The target is the HK97 gp10 family phage protein from Methanobrevibacter.

Target sequence: MVKVYLDIKEMGNVLDNIDTLGEKIVDNVASNLQGNLKMESPVDHGRLQGSWDIFNDGPLEKTVASSANYAEYVNDGTGLYGPHKTLIKPTNKKVLKFTPSKGKFKGMPIYTPYSRGIKPRKFVEKSMERTSNRIPELVIHSINQAKLG

Starting binder sequence: QKYYRIRIRLPPGKLTLSEVFEKLLKKYEDKKISDKELYKDIEEEIKELFKEDPDDDKDSPDELKMNFKLFVPLAFLLVKKLRKQ

The predicted pose of the binder on its target:
């Protein structure tokens, strides 16, 4: 259990400054989440690590999102390991083609009628849980930053 | 293009922060209950406030959980400070 300690000497103005406090809280939580998403993104997906940005939807609303269109595939998995648990098959061709960037067959095009897919990494859920566990500390920090004066 | 969006907002739904806190303070301003009981009651009140706005279901279950964990400690500390003890 995380204990929350708050040294508040001037809480009397809290209602007068509630929106400023809310803005600070949302900013700090969004920044923490972005950091966790970057840290938890698989290292062999460096474009994904750098893809997480914060978008300002309003003073009390932020969105953290990836610019990498494959973020769902990495997090949720694909093929047999994905949400539908079905082999990946070509849609407009007889075979899939890919060229491994590592390993024994590096640089060699490989042709196959289907693929098993990739296993889910579930790093987004992990990142959200890490942020959620720190929220009491982030709220206290935000209150102190705002000096609810 | 944005992918895998996680929205963080206060409050979740259509009420303003001031409206939510005014409702909570009015309900608890004269109650004499322990901090533990107050926290538990605030948790339930926030949970019910989220249910009262049916058009705010844009948040995923994980987003709702995170935004709920964000708002409850804030609401508890403010109500505790401002209620009559």
């Amino acid at each position: 259990m995380v204990k929350v300690y708050l040294d508040i000497k001037e809480m009397g103005n809290v209602l007068d400054n509630i929106d400023t406090l809310g803005e600070k809280i949302v900013d700090n939580v969004a920044s923490n989440l972005q950091g966790n998403l970057k840290m938890e993104s698989p290292v062999d997906h460096g474009r994904l690590q750098g893809s997480w940005d914060i978008f300002n939807d309003g003073p009390l609303e932020k969105t953290v999102a990836s610019s990498a269109n494959y973020a769902e595939y990495v997090n949720d998995g694909t093929g047999l390991y994905g949400p539908h648990k079905t082999l990946i098959k070509p849609t407009n061709k007889k075979v899939l083609k890919f060229t491994p960037s590592k390993g024994k067959f590096k640089g060699m095009p490989i042709y196959t009628p289907y693929s098993r897919g990739i296993k889910p990494r579930k790093f987004v859920e992990k990142s959200m849980e890490r942020t959620s566990n720190r929220i009491p500390e982030l709220v206290i920090h935000s209150i102190n930053q705002a000096k609810l004066g | 293009q944005k992918y895998y969006r996680i929205r963080i907002r206060l409050p979740p739904g259509k009420l303003t922060l001031s409206e939510v806190f005014e409702k909570l303070l009015k309900k608890y301003e004269d109650k004499k209950i322990s901090d533990k009981e107050l926290y538990k009651d605030i948790e339930e009140e926030i949970k019910e406030l989220f249910k009262e706005d049916p058009d705010d279901d844009k948040d995923s279950p994980d987003e709702l959980k995170m935004n709920f964990k964000l708002f409850v400690p804030l609401a508890f500390l403010l109500v505790k400070k401002l209620r009559k003890q």

All structures and outcomes here are computed, with each verdict coming from a prediction rather than an assay.

S18K, in the binder's first helix, comes out ahead of the starting design in the prediction. The serine only grazes target I18, whereas the lysine forms a salt bridge with target D16. Its length and positive charge plausibly explain the gain, though binder L25, L64 and P73 also pick up contacts with target L15, M128 and I135, respectively. This variant becomes the working design.

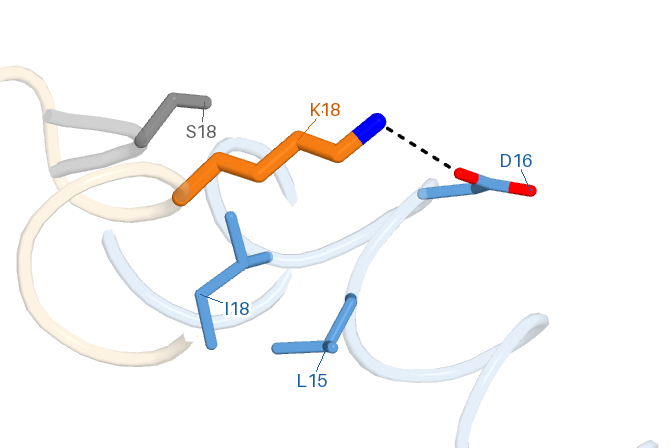
S18K beside target L15, D16 and I18, with the old side chain in gray, the new one in orange and target residues in blue. Throughout, dashed lines are the polar contacts of just the one model drawn; the discussion ignores those that don't recur across predictions.

D62L, in the binder's third helix, is a poorer predicted binder than the working design. The aspartate has no consistent partner here, and the leucine merely brushes target M128. Contacts shift elsewhere: binder L10 trades target G22 for I25, and binder I8 loses target V26. The cost may lie in that rearrangement, since the local contacts do not explain it. D62 stays.

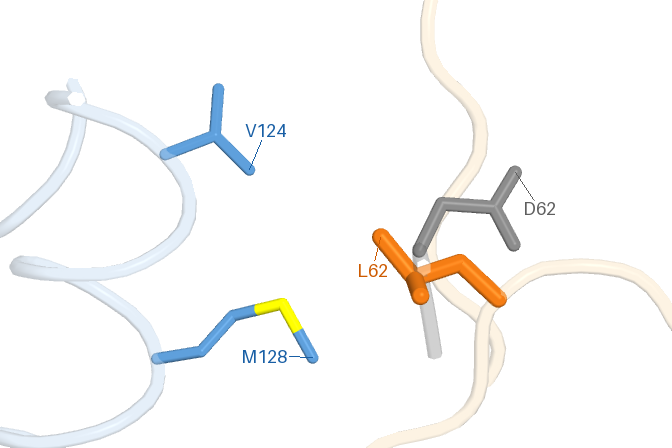
D62L near target V124 and M128, with the old binder superimposed on the new pose.

With Y4I, in the binder's N-terminal loop, the modelled interface deteriorates. The tyrosine lies against target W52, A71, E72 and V124 and hydrogen bonds to target N75 and D76. Isoleucine keeps the former group but has no hydroxyl for the polar pair. A backbone hydrogen bond with target S66 passes from binder Y3 to I4, and binder K2 leaves target F55 and A65. These losses probably contribute, at least in this background, and the mutation is dropped.

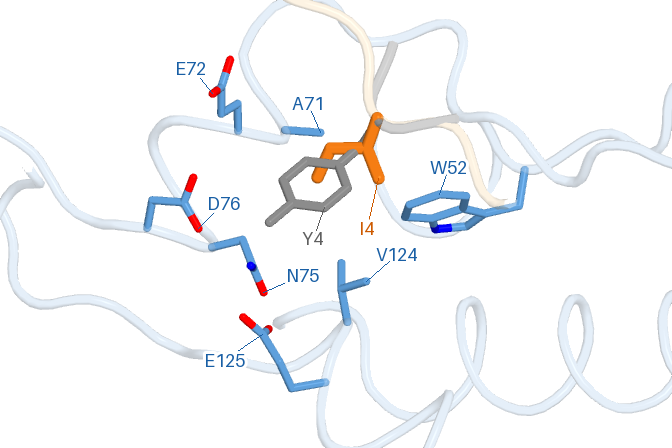
Y4I among target W52, A71, E72, N75, D76 and V124.

P73T, in the third helix, improves predicted binding. The proline touches target I135 alone, while threonine also reaches target P136 and V139. Threonine offers this nonpolar patch a methyl group and restores the backbone NH that proline lacks, so both packing and helix geometry may benefit. Farther away, binder I6 gains target L37, and binder D62 now sits near target E125. The working design becomes S18K/P73T.

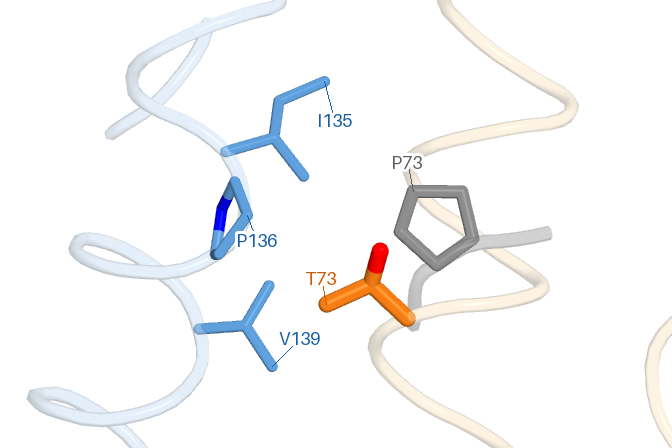
P73T facing target I135, P136 and V139.

R5K, just before the binder's first strand, leaves predicted binding unchanged. Either side chain rests on target T63, suggesting that this contact does not need arginine's guanidinium group. The salt bridge from binder K18 to target D16 disappears without a net penalty, so it may not be the whole explanation for S18K. The working design keeps R5.

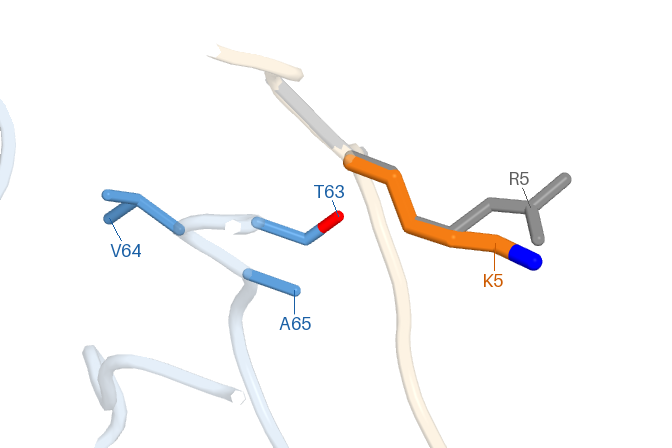
R5K alongside target T63, V64 and A65.

I6V, within that strand, comes out about level in the prediction. Valine is one carbon shorter and loses target L37, but it still meets target L33 and M128 and keeps the backbone hydrogen bond to target V64. Both residues are beta-branched and suit a strand, which likely accounts for the tolerance. I6 is retained.

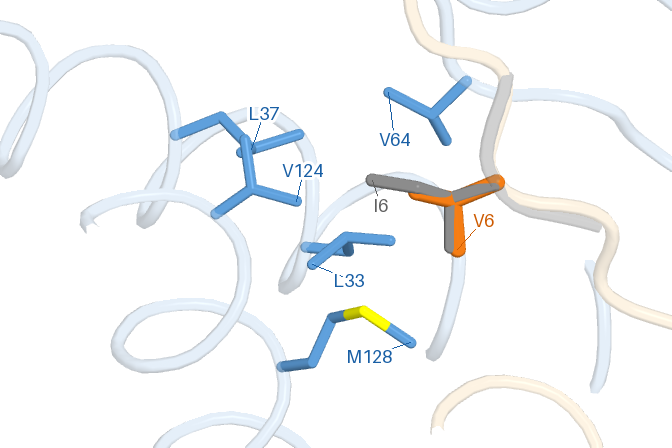
I6V with target L33, L37, V64 and M128.

Y4I, now made on S18K/P73T, makes no appreciable difference to predicted binding. As before, the hydrogen bonds to target N75 and D76 go, the backbone bond to target S66 moves to binder position 4, and binder K2 loses target F55 and A65. Much the same local change thus has a different outcome in a different background. Perhaps the broader contact at binder T73 makes the loop less critical, but the contacts do not settle this. Y4 stays.

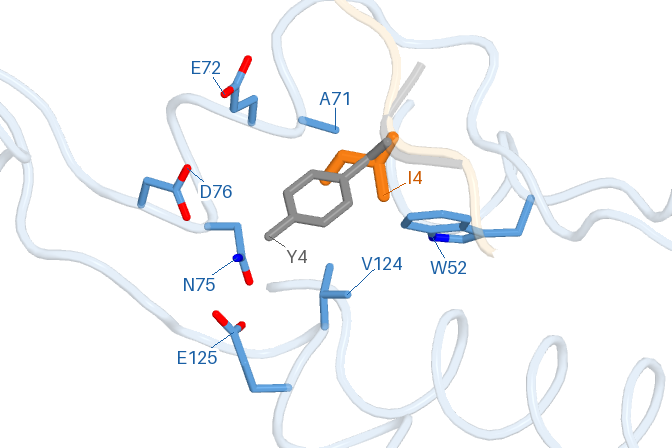
Y4I in the S18K/P73T background, near target W52, A71, E72, N75, D76 and V124.

With K2I, in the N-terminal loop, the modelled interaction is about as strong as before. Lysine and isoleucine both lie against target F55 and A65. The lysine presumably uses its aliphatic stem there, so a fully nonpolar side chain adds little. The mutation is not carried forward.

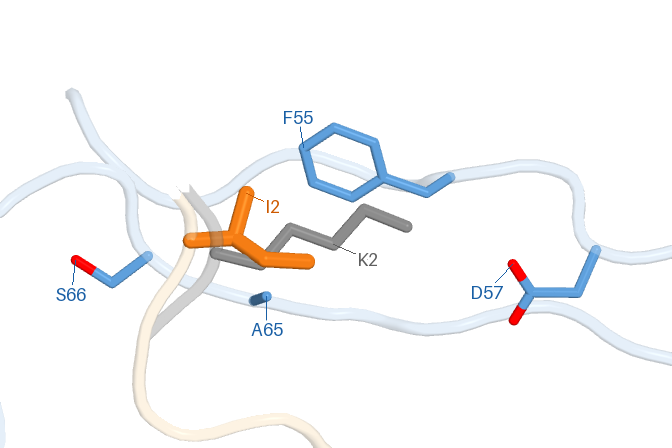
K2I next to target F55, D57, A65 and S66.

M66F, in the third helix, is neither a better nor a poorer predicted binder. Methionine contacts target M128, and the phenylalanine ring extends this to target V29, T131, S132 and I135. However, binder L70 loses target V29, so the ring may partly be taking over surface that was already covered. A wider footprint need not improve the prediction, and M66 remains.

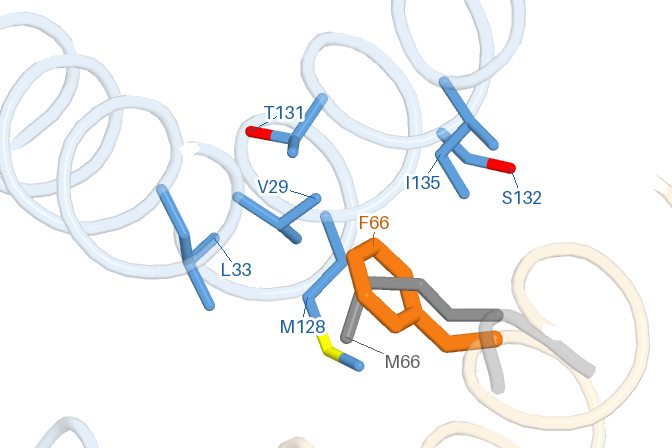
M66F amid target V29, M128, T131, S132 and I135.

L74K, farther along the same helix, weakens the modelled interaction. Leucine sits against target I25 and V139, while lysine keeps I25 and exchanges V139 for target L21. The likely problem is a charge placed among hydrophobic side chains with no acidic partner. Binder K81 gains a salt bridge to target E10, but binder K18 loses its own to target D16, and binder L25 comes off target L15. The variant is set aside.

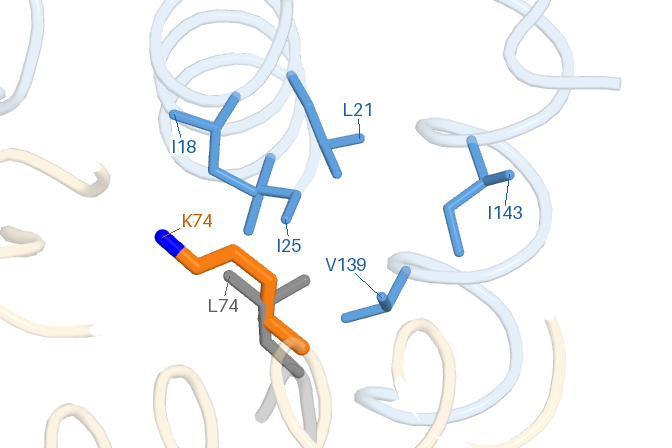
L74K among target I18, L21, I25, V139 and I143.

For F76Y, also in the third helix, predicted binding is unchanged. Neither ring makes a persistent contact with the target, so the added hydroxyl seems to have nothing to engage. F76 is kept.

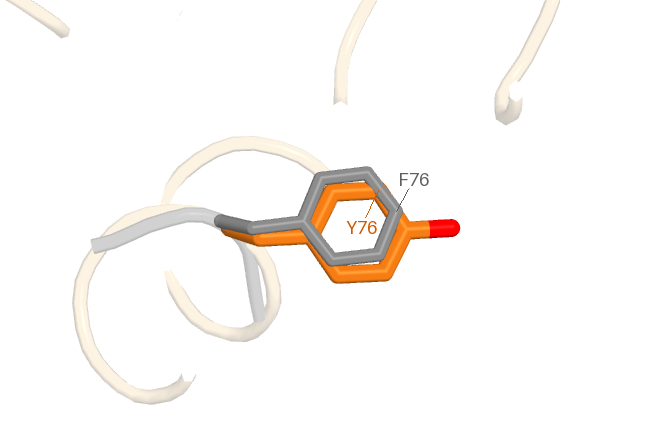
F76Y, with no target residue close enough to be drawn.

K31R, in a loop after the binder's first helix, ties with the working design in the prediction. The positive charge is conserved, and neither residue has a steady partner on the target. Binder L78 switches from target V14 to I143 with no evident consequence. K31 stays.

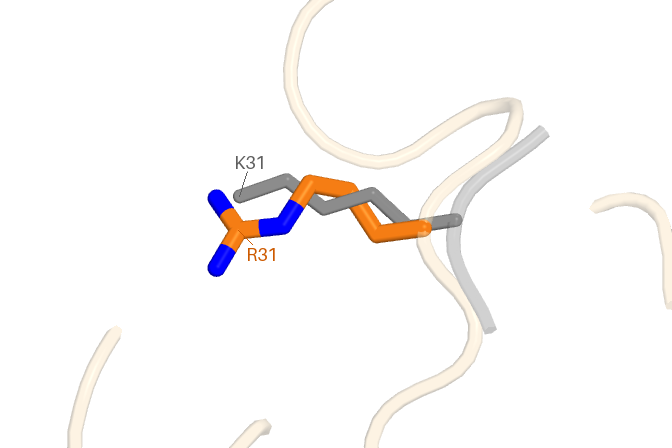
K31R, with no target residue near enough to appear.

R7G, in the first strand, leaves the modelled interface about as good as it was. Arginine's salt bridge with target E61 is lost, and glycine only skims target K62 and T63. Binder R9 then forms a salt bridge with that same glutamate, which may compensate. The working design retains R7.

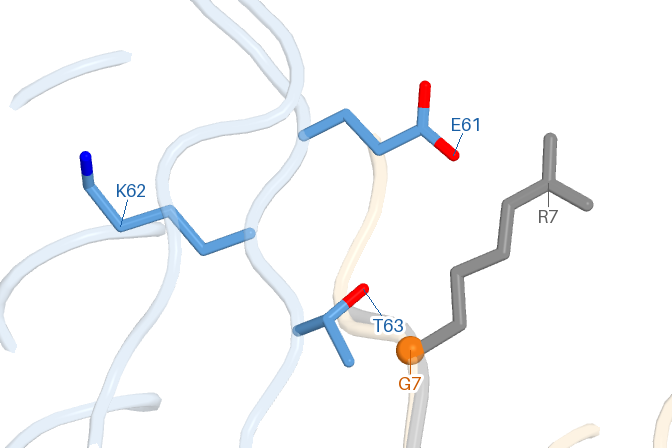
R7G opposite target E61, K62 and T63.

D62L, this time on S18K/P73T, has essentially no effect on predicted binding. Here the aspartate touches target M128 and lies close to the like charge of target E125. Leucine removes that apparent repulsion and contacts both residues, yet brings no gain. Since leucine helps in neither background, the charge at this position does not seem to limit the design. D62 is kept.

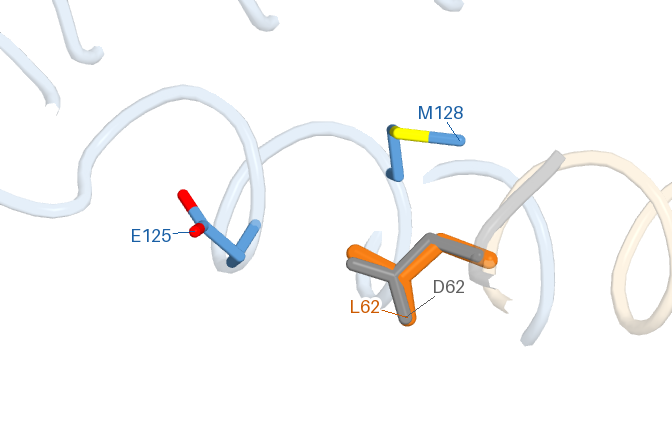
D62L in the S18K/P73T background, beside target E125 and M128.

L70P, within the third helix, comes out far behind in the prediction. Leucine lies against target V29 and I135, whereas proline meets target V2, P136 and V139 instead. The binder's first helix is affected too, as its L17, K18 and L25 lose target L60, D16 and L15, respectively. Proline probably both removes a hydrophobic anchor and distorts the helix, changing how the binder sits. The mutation is discarded.

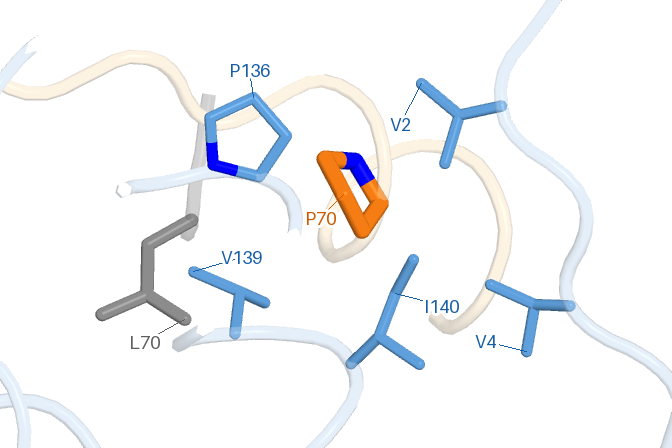
L70P near target V2, V4, P136, V139 and I140, with the old binder superimposed on the new pose.

With K31A, predicted binding holds steady. Alanine, like lysine and arginine at this loop position, makes no lasting target contact, so neither length nor charge appears to matter here. The mutation is not adopted.

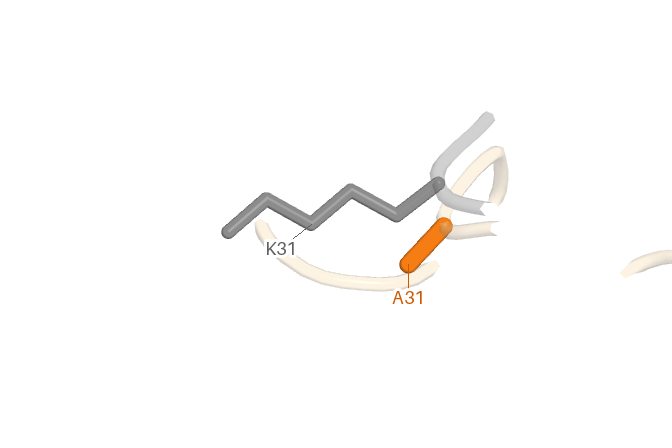
K31A, with no target residue within drawing range.

The best design overall is S18K/P73T, a far better predicted binder than the start, with a confidently modelled interface.

Final binder sequence: QKYYRIRIRLPPGKLTLKEVFEKLLKKYEDKKISDKELYKDIEEEIKELFKEDPDDDKDSPDELKMNFKLFVTLAFLLVKKLRKQ

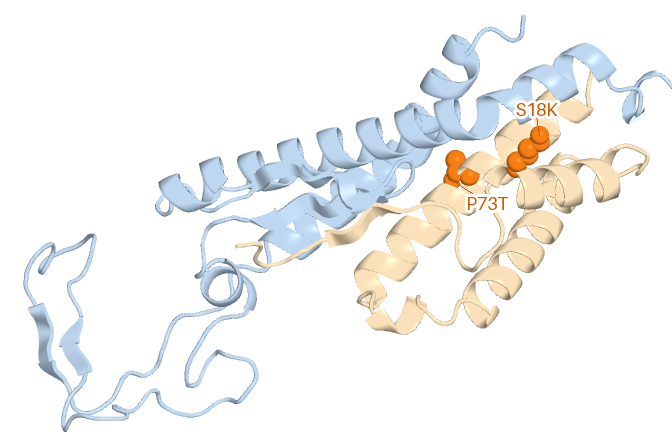
The whole final complex, with the target in pale blue, the binder in pale orange and the side chains of S18K and P73T as orange spheres.

The predictions favor a binder that pairs its N-terminal segment with the target's strand and covers the neighboring helices with nonpolar side chains. Binder Y3, I6, I8 and L10 make backbone hydrogen bonds to target S66, V64, K62 and L60, respectively, and the side chains at 6, 8 and 10 face the hydrophobic surface around target V26, V29 and L33. Position 6 accepts isoleucine or valine. Tyrosine is the safer choice at position 4, where it reaches target N75 and D76, although its advantage depends on the background.

On the binder's helices, the predictions favor leucine at 70 and 74 against target I25, V29, I135 and V139, threonine over proline at 73, and lysine over serine at 18, within reach of target D16. They argue against proline at 70 or 73 and lysine at 74, and give no reason to put leucine at 62. Binder positions 2, 5, 7, 31, 66 and 76 tolerate the single mutations tried, but none of those improves predicted binding.